User: Which surface does this antibody Fv cover on its target, a DUF6883 domain-containing protein from unclassified Synechococcales?

Target sequence: MYLQNAIIEPRKLGGYLLDLDHPQGMGKCIYLMRAGFRPEEPEVLEQAILRLVASVEAVYDGEDSGRFFYSVTGPIYGPLNVVGAKTIWEMNNDEPRLYDFRFVTLKPRQRWK

Starting heavy (HC) and light (LC) chains: VH: QVQLQESGPGLVAPSQSLSITCTVSGFPLKNFGVNWVRQPPGKGLEWLGMIDYDDTELYNSALKSRLSISKDNSKSQVFLKMNSLHTDDTARYYCARMKDDAFDYWGQGTTLTVSS VL: DIVLTQSPASLSASVGETVTITCRASGNVRDRLAWYQQKQGKSPQLLVYYATNLADGVPSRFSGSGSGTQYSLKINSLQPEDFGSYYCQHSQSLPYTFGGGTKLEIK

Co-folded model of the target and the binder:
Amino acid sequence: MYLQNAIIEPRKLGGYLLDLDHPQGMGKCIYLMRAGFRPEEPEVLEQAILRLVASVEAVYDGEDSGRFFYSVTGPIYGPLNVVGAKTIWEMNNDEPRLYDFRFVTLKPRQRWK
Amino acid sequence: QVQLQESGPGLVAPSQSLSITCTVSGFPLKNFGVNWVRQPPGKGLEWLGMIDYDDTELYNSALKSRLSISKDNSKSQVFLKMNSLHTDDTARYYCARMKDDAFDYWGQGTTLTVSS
Amino acid sequence: DIVLTQSPASLSASVGETVTITCRASGNVRDRLAWYQQKQGKSPQLLVYYATNLADGVPSRFSGSGSGTQYSLKINSLQPEDFGSYYCQHSQSLPYTFGGGTKLEIK
Repeated sequence: MYLQNAIIEPRKLGGYLLDLDHPQGMGKCIYLMRAGFRPEEPEVLEQAILRLVASVEAVYDGEDSGRFFYSVTGPIYGPLNVVGAKTIWEMNNDEPRLYDFRFVTLKPRQRWK
Repeated sequence: QVQLQESGPGLVAPSQSLSITCTVSGFPLKNFGVNWVRQPPGKGLEWLGMIDYDDTELYNSALKSRLSISKDNSKSQVFLKMNSLHTDDTARYYCARMKDDAFDYWGQGTTLTVSS
Repeated sequence: DIVLTQSPASLSASVGETVTITCRASGNVRDRLAWYQQKQGKSPQLLVYYATNLADGVPSRFSGSGSGTQYSLKINSLQPEDFGSYYCQHSQSLPYTFGGGTKLEIK
């Protein structure tokens, strides 16, 4: 299934994935900057992640007390290079008609090259 | 339900080592980091360190020489080890899940008393 | 290390009152600030993350505000179950640190 309502909180972009000062995100920032993503342009990364989500089917990745997790793995096309990533998404089942898929994390996948 | 539960020795002598186990359930340990926090009796909270989903270990630099954090994803367990205990290490020890840069679920804590 | 200074250290208030607890950081924590409630003998519970976001299941009478180095937790219309200790905590840089706490007593 393709994720339909993928939401990436802006803080996850500029304050995590593209933040060299974030203790857990610094390594991901270095990885993504090799593809040409820049902290000053978080929207470029956002569109690249959403493009991946639109082009690759999600895989069920477990559940946690009525919260369901999905992963989308594939290429992230940057301004300078392509890098591989596995993105993890949480389905919010509190929505009665539509499911929101909220970005959890990105895991580098160096073999995707 | 997300749950974390600490288990430890309760009472240890000075200079010995501590080993505390955090058993988690209701979330995939492969996708979340787990943090260790302690609280001495009647005092505030002190962050000790964490292990992230990818086995990255981060430590409070004041304690790093004495601490080791590890995990076993297949057992849903995170381990805290601390060497060279002092009476000042007497505290309640918590494990907590990290999500959105905050500790959204905590265990009940386990009390460690370091005394002769 | 970023030091978090909470004020007041303690306060007493009546049910139905509104109280505000403040947290001042020694450096910019870029909204990576959480608030916890700890009842006596219990583990901490998350109230607010990212300075302003209410955690799941937390009553709407709680709210967080602030930016940079100045943050606040506001509790509208205090209830008897709100007494206890409150801690701010930052995750901007290592080590993560907590404020010294605020003890809230209800008359």

Reply: It covers target helices and loops from Arg11 to Lys28, plus a strand-rich patch including Asp61, Phe69, Glu90 and Lys107. Numbering is sequential along each chain. Structures and outcomes here are all computed, with effects judged by scoring predicted interfaces and nothing measured. Each mutant is compared with the baseline, the best design so far.

User: HC Met50, in CDR-H2, only grazes target Gln24. What does M50I do?

Reply: Computed binding goes up, and the mutation joins the baseline. Ile50 also just grazes Gln24, but HC Pro28, Asn31 and Phe32 gain packing on target Phe69, Ile88 and Val104, respectively. LC Arg32 stops packing on target Gly15, and LC Asp56 loses its salt bridge to target Arg67. The branched side chain may subtly reseat the antibody.

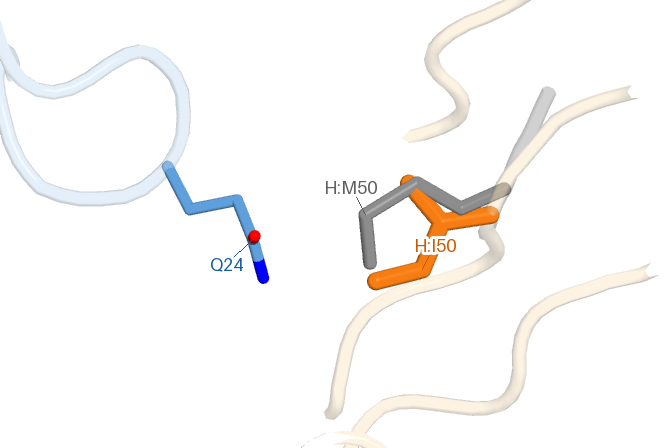
HC M50I beside target Gln24, with the old side chain gray, the new one orange and target residues blue. Throughout, dashed lines are the polar contacts of just the one model drawn; the text goes by what most predictions agree on, which may be fewer bonds.

User: In CDR-H3, HC Asp101 hydrogen-bonds to target His22 and packs against it. How about D101E?

Reply: This mutant is inferior by the score. Glutamate keeps both interactions, so the contacts don't explain the drop. Its extra length may fit less comfortably.

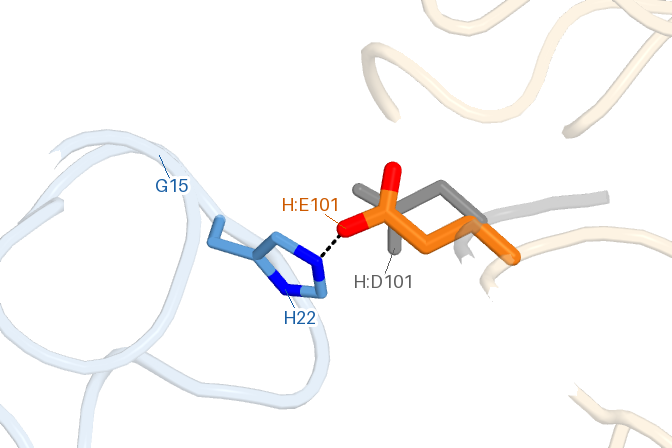
HC D101E with target Gly15 and His22.

User: And LC S91T, where the CDR-L3 serine brushes target Pro23?

Reply: The calculation disfavors it. Threonine is equally marginal at Pro23, while HC Lys30 now sits near the like-charged target Lys86. Neither clearly accounts for the result.

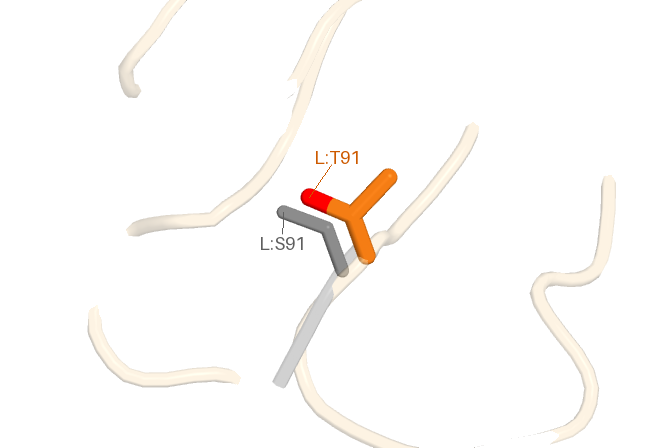
Close-up of LC S91T, with no target residue near enough to draw.

User: LC Tyr96, also in CDR-L3, hydrogen-bonds to target Gln24. What happens with Y96L?

Reply: Computed binding goes down sharply, and the complex can no longer be placed with confidence. Leucine has neither the hydroxyl nor the ring's reach, so either could be what matters.

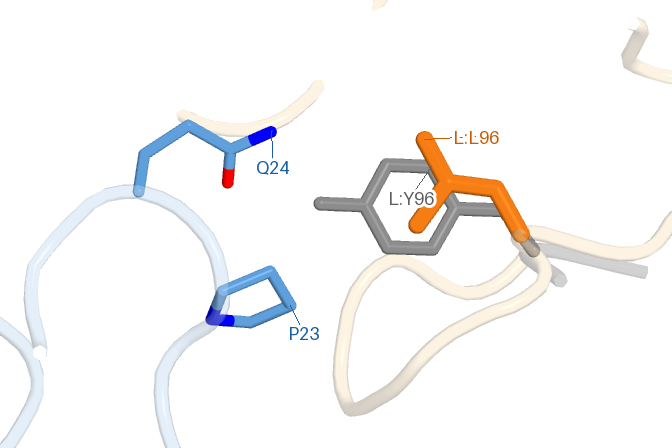
LC Y96L with target Pro23 and Gln24.

User: LC Tyr50, in CDR-L2, lies against target Arg11. How does Y50K fare?

Reply: It is far inferior by the score, with no reliable pose. An aromatic ring is a good partner for arginine, whereas lysine would bring a positive charge toward target Arg11 and Lys12, probably causing repulsion.

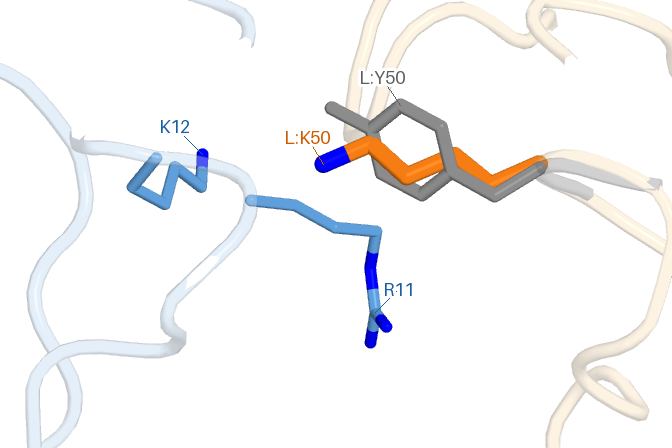
LC Y50K overlaid on the baseline's pose, with target Arg11 and Lys12.

User: What about HC D52H? That CDR-H2 aspartate forms a hydrogen bond with target Gln24.

Reply: The calculation strongly disfavors it and settles on no trustworthy arrangement. Histidine is bulkier and lacks the negative charge, so it may crowd Gln24 or disturb the loop.

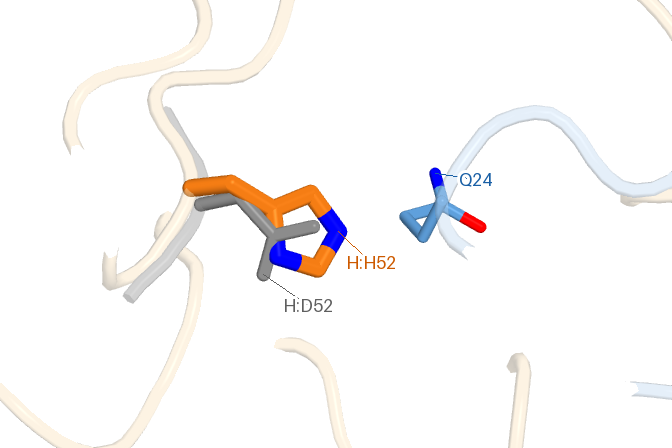
HC D52H beside target Gln24.

User: HC Asp100, in CDR-H3, forms a salt bridge with target Lys12 but also lies near the like-charged target Glu9. What comes of D100H?

Reply: Computed binding goes down steeply, leaving the pose uncertain. Pairing with Lys12 probably outweighs any repulsion from Glu9, and a largely neutral histidine cannot replace that charge pair.

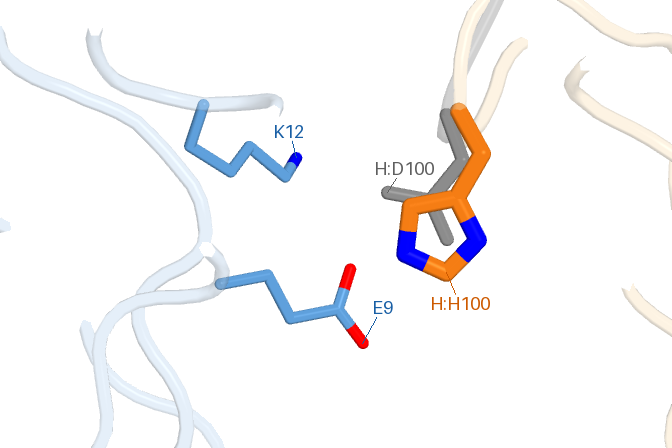
HC D100H overlaid on the baseline's pose, with target Glu9 and Lys12.

User: In CDR-L1, LC Arg30 makes a salt bridge with target Asp19. Does R30I change things?

Reply: Computed binding goes down. Isoleucine finds no lasting target contact, though HC Val2 gains a backbone hydrogen bond to target Ser65. The lost bridge may contribute, or a branched hydrophobic group may simply suit this polar spot poorly.

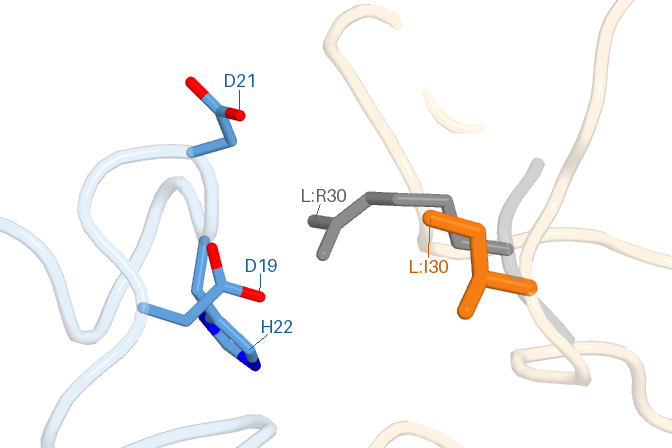
LC R30I with target Asp19, Asp21 and His22.

User: HC Tyr53, in CDR-H2, hydrogen-bonds to target Lys28 and packs against both it and target Lys107. What does Y53E do?

Reply: The calculation strongly favors it, and it is carried into the baseline. Glu53 forms a salt bridge with Lys28 and hydrogen bonds with target Tyr16 and Thr105. HC Asp54 also pairs with Lys28, and HC Asn31 gains a hydrogen bond to target Asp61. Meanwhile, HC Asp52 loses its hydrogen bond to target Gln24, HC Met98 stops packing there, and HC Lys30 nears target Lys86. A carboxylate likely complements this lysine-lined site better than a ring does.

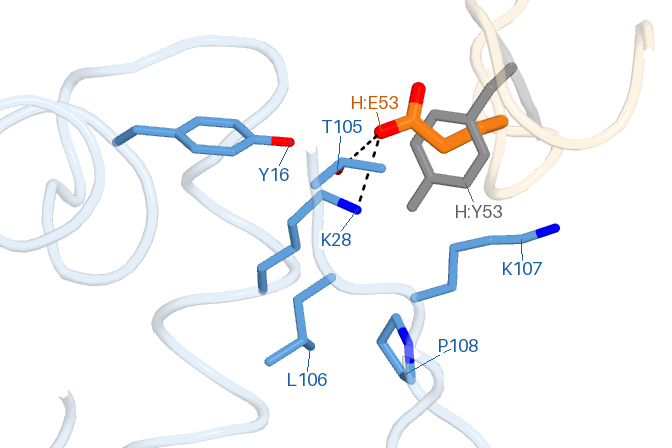
HC Y53E with target Tyr16, Lys28, Thr105 and Lys107 among the surrounding residues.

User: HC Gly26, in CDR-H1, just skims target Glu63 and Asp64. How about G26K?

Reply: It is superior by the score, so the baseline takes on Lys26. The lysine also only skims those acids, with no salt bridge. Longer-range attraction is plausible, but no new contact explains the gain.

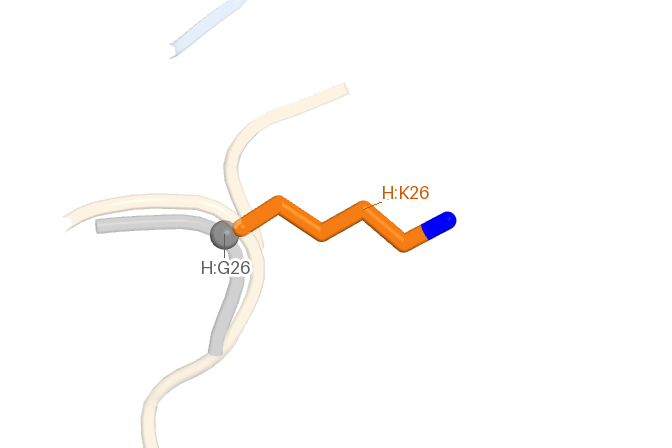
Close-up of HC G26K, with no target residue within drawing range.

User: Back at LC Arg30, which pairs with target Asp19, what does R30G give?

Reply: Computed binding is about the same. Glycine makes no stable contact, but LC Asp31 gains a salt bridge to target Arg11, and LC Arg32 packs on target His22. These neighbors may compensate. The lost bridge alone therefore seems a poor explanation for the isoleucine result, although the baseline has changed since then.

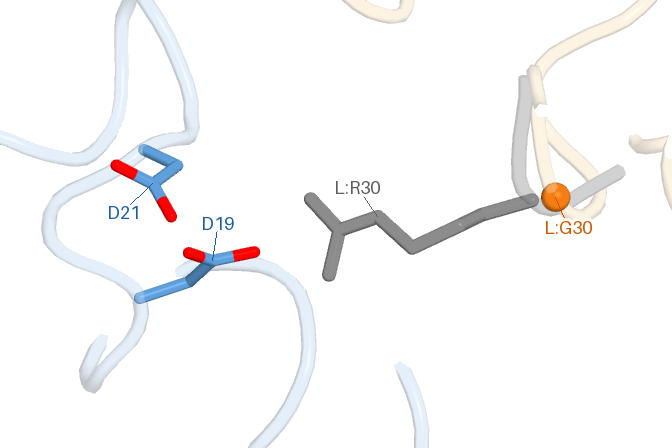
LC R30G with target Asp19 and Asp21.

User: Nearby, LC Arg32 also pairs with target Asp19 and hydrogen-bonds to the backbone of target Gly15. What about R32N?

Reply: The score has it roughly level with the baseline. Asparagine loses both interactions and merely brushes target His22. HC Lys99 replaces HC Pro28 in packing on target Phe69 and is no longer close to the like-charged target Arg67. That relief may offset the loss, and LC Arg30 remains available to Asp19.

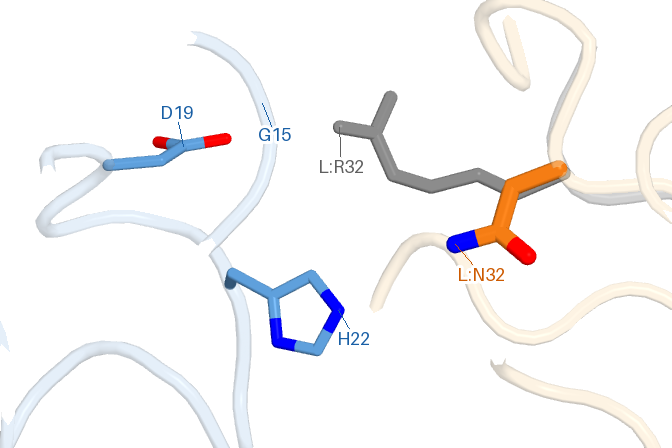
LC R32N with target Gly15, Asp19 and His22.

User: HC Phe27, in CDR-H1, has only glancing contact with target Glu63 and Asp64. And with F27Y?

Reply: The calculation shows no real preference. Tyrosine stays just as peripheral, and its hydroxyl apparently finds no target partner.

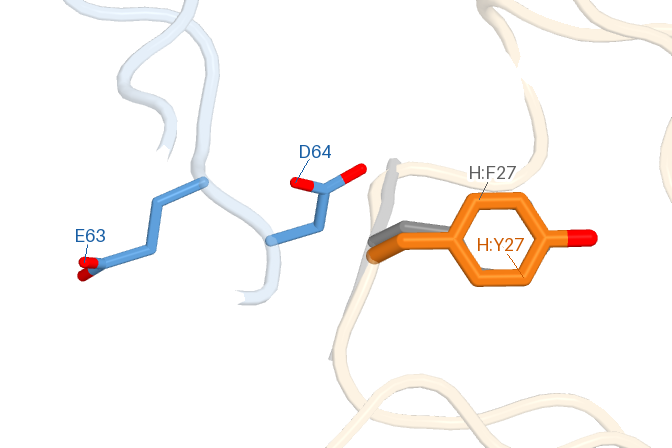
HC F27Y with target Glu63 and Asp64.

User: What does LC Q92L do, given that this CDR-L3 glutamine grazes target Asp21 and Pro23?

Reply: Computed binding holds steady. Leucine grazes the same pair, while HC Asp52 picks up packing on target Gln24. Position 92 seems too loosely engaged for polarity to matter much.

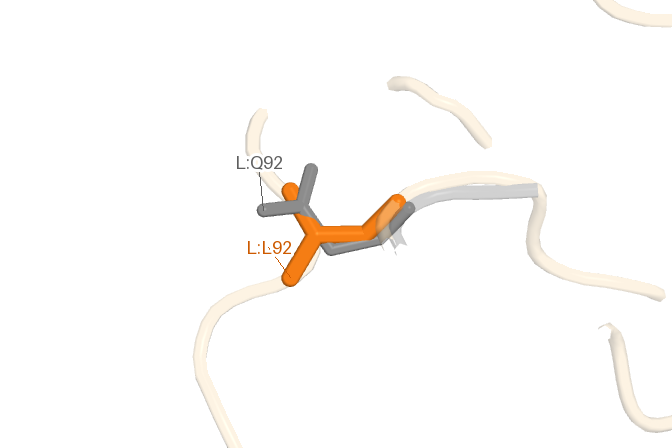
Close-up of LC Q92L, with no target residue close enough to show.

User: Returning to HC Asp101, with its hydrogen bond and packing on target His22, how does D101T fare?

Reply: It is much inferior by the score. Threonine hardly reaches His22, and HC Asp100 now sits close to the like-charged target Glu9. Together with the milder loss for glutamate, this suggests the site wants a carboxylate at aspartate's length.

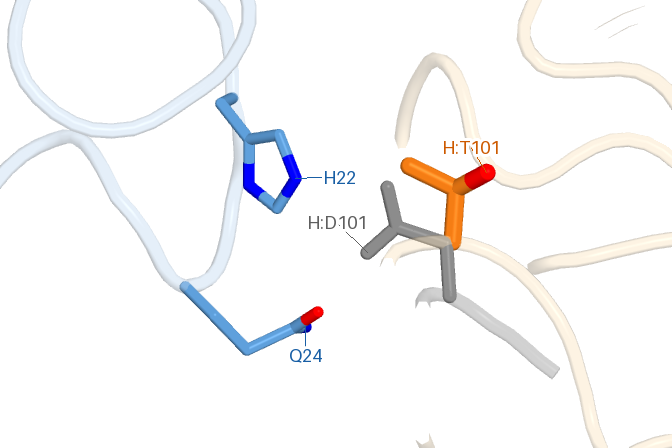
HC D101T with target His22 and Gln24.

User: LC Ser93, in CDR-L3, lightly brushes target Pro23. What about S93L?

Reply: Computed binding is essentially unchanged. Leucine gets no firmer hold on the proline, so its added hydrophobic surface probably goes unused.

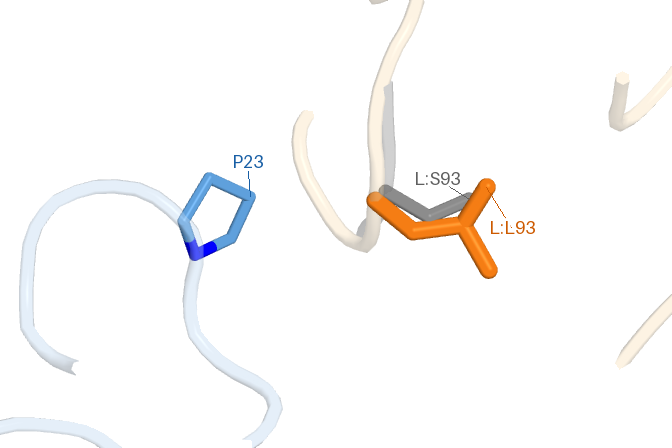
LC S93L beside target Pro23.

User: In CDR-H1, HC Lys30 pairs with target Asp61, lies near target Lys86 and makes a backbone hydrogen bond to target Lys107. What follows from K30A?

Reply: The mutant is neither favored nor disfavored. Alanine keeps the backbone bond and sheds both the salt bridge and the like-charge encounter, which may cancel out. HC Lys99 again replaces HC Pro28 on target Phe69.

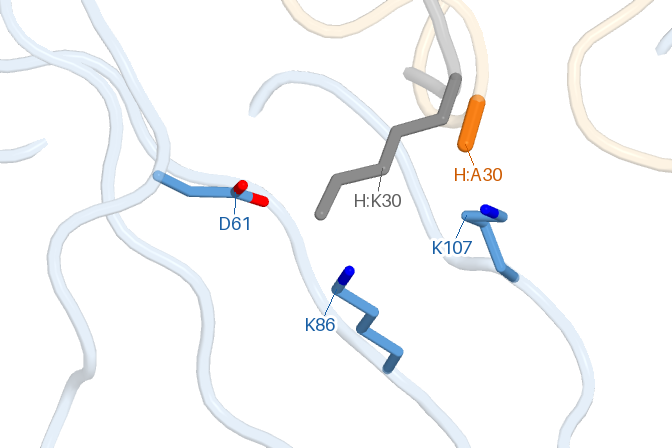
HC K30A with target Asp61, Lys86 and Lys107.

User: HC Glu53 pairs with target Lys28, hydrogen-bonds to target Tyr16 and Thr105, and packs on target Lys107. What does E53Q do?

Reply: Computed binding goes down. Of those contacts, glutamine keeps only the bond to Thr105, and packing on target Gln24 passes from HC Ile50 to HC Asp52. Since glutamine has nearly glutamate's shape, the negative charge is probably what distinguishes glutamate from both it and tyrosine.

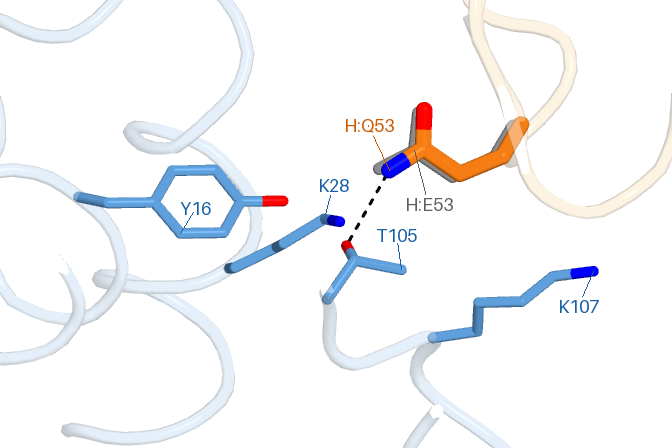
HC E53Q with target Tyr16, Lys28, Thr105 and Lys107.

User: Which design is best overall?

Reply: The one carrying HC M50I, Y53E and G26K, with LC unchanged. It is far superior to the start by the score, and its predicted interface is confident.

Its sequences: VH: QVQLQESGPGLVAPSQSLSITCTVSKFPLKNFGVNWVRQPPGKGLEWLGIIDEDDTELYNSALKSRLSISKDNSKSQVFLKMNSLHTDDTARYYCARMKDDAFDYWGQGTTLTVSS VL: DIVLTQSPASLSASVGETVTITCRASGNVRDRLAWYQQKQGKSPQLLVYYATNLADGVPSRFSGSGSGTQYSLKINSLQPEDFGSYYCQHSQSLPYTFGGGTKLEIK

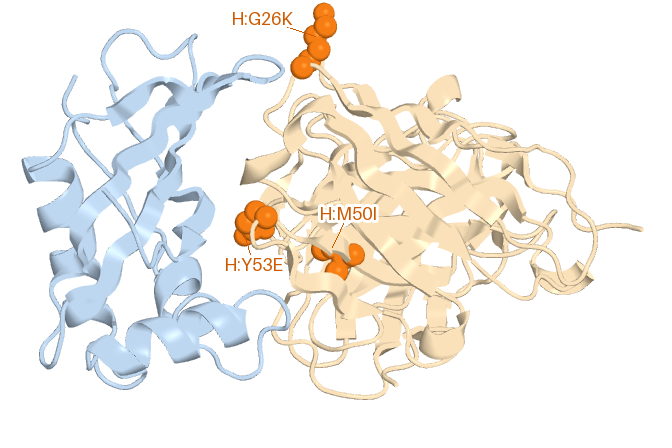
The whole final complex, with the target pale blue, the binder pale orange and side chains that differ from the start as orange spheres.

User: So what does this target want from a binder?

Reply: The predictions favor well-placed acids: HC Glu53 at target Lys28, Tyr16 and Thr105, HC Asp100 at target Lys12, and HC Asp101 at target His22. They also favor keeping HC Asp52 near target Gln24, although its hydrogen bond does not persist. Two tyrosines appear central, LC Tyr50 against target Arg11 and LC Tyr96 at target Pro23 and Gln24. Isoleucine at HC 50 and lysine at HC 26 help computed binding despite little direct contact.

Not every salt bridge is needed in the predictions: LC Arg30, LC Arg32 and HC Lys30 each tolerate a smaller replacement, tried singly. Leucine at LC 92 or 93 and tyrosine at HC 27 add nothing evident. The calculation argues against neutralizing the key acids, lengthening HC Asp101, replacing the two LC tyrosines with the nonaromatic residues tried, or putting isoleucine at LC 30 or threonine at LC 91.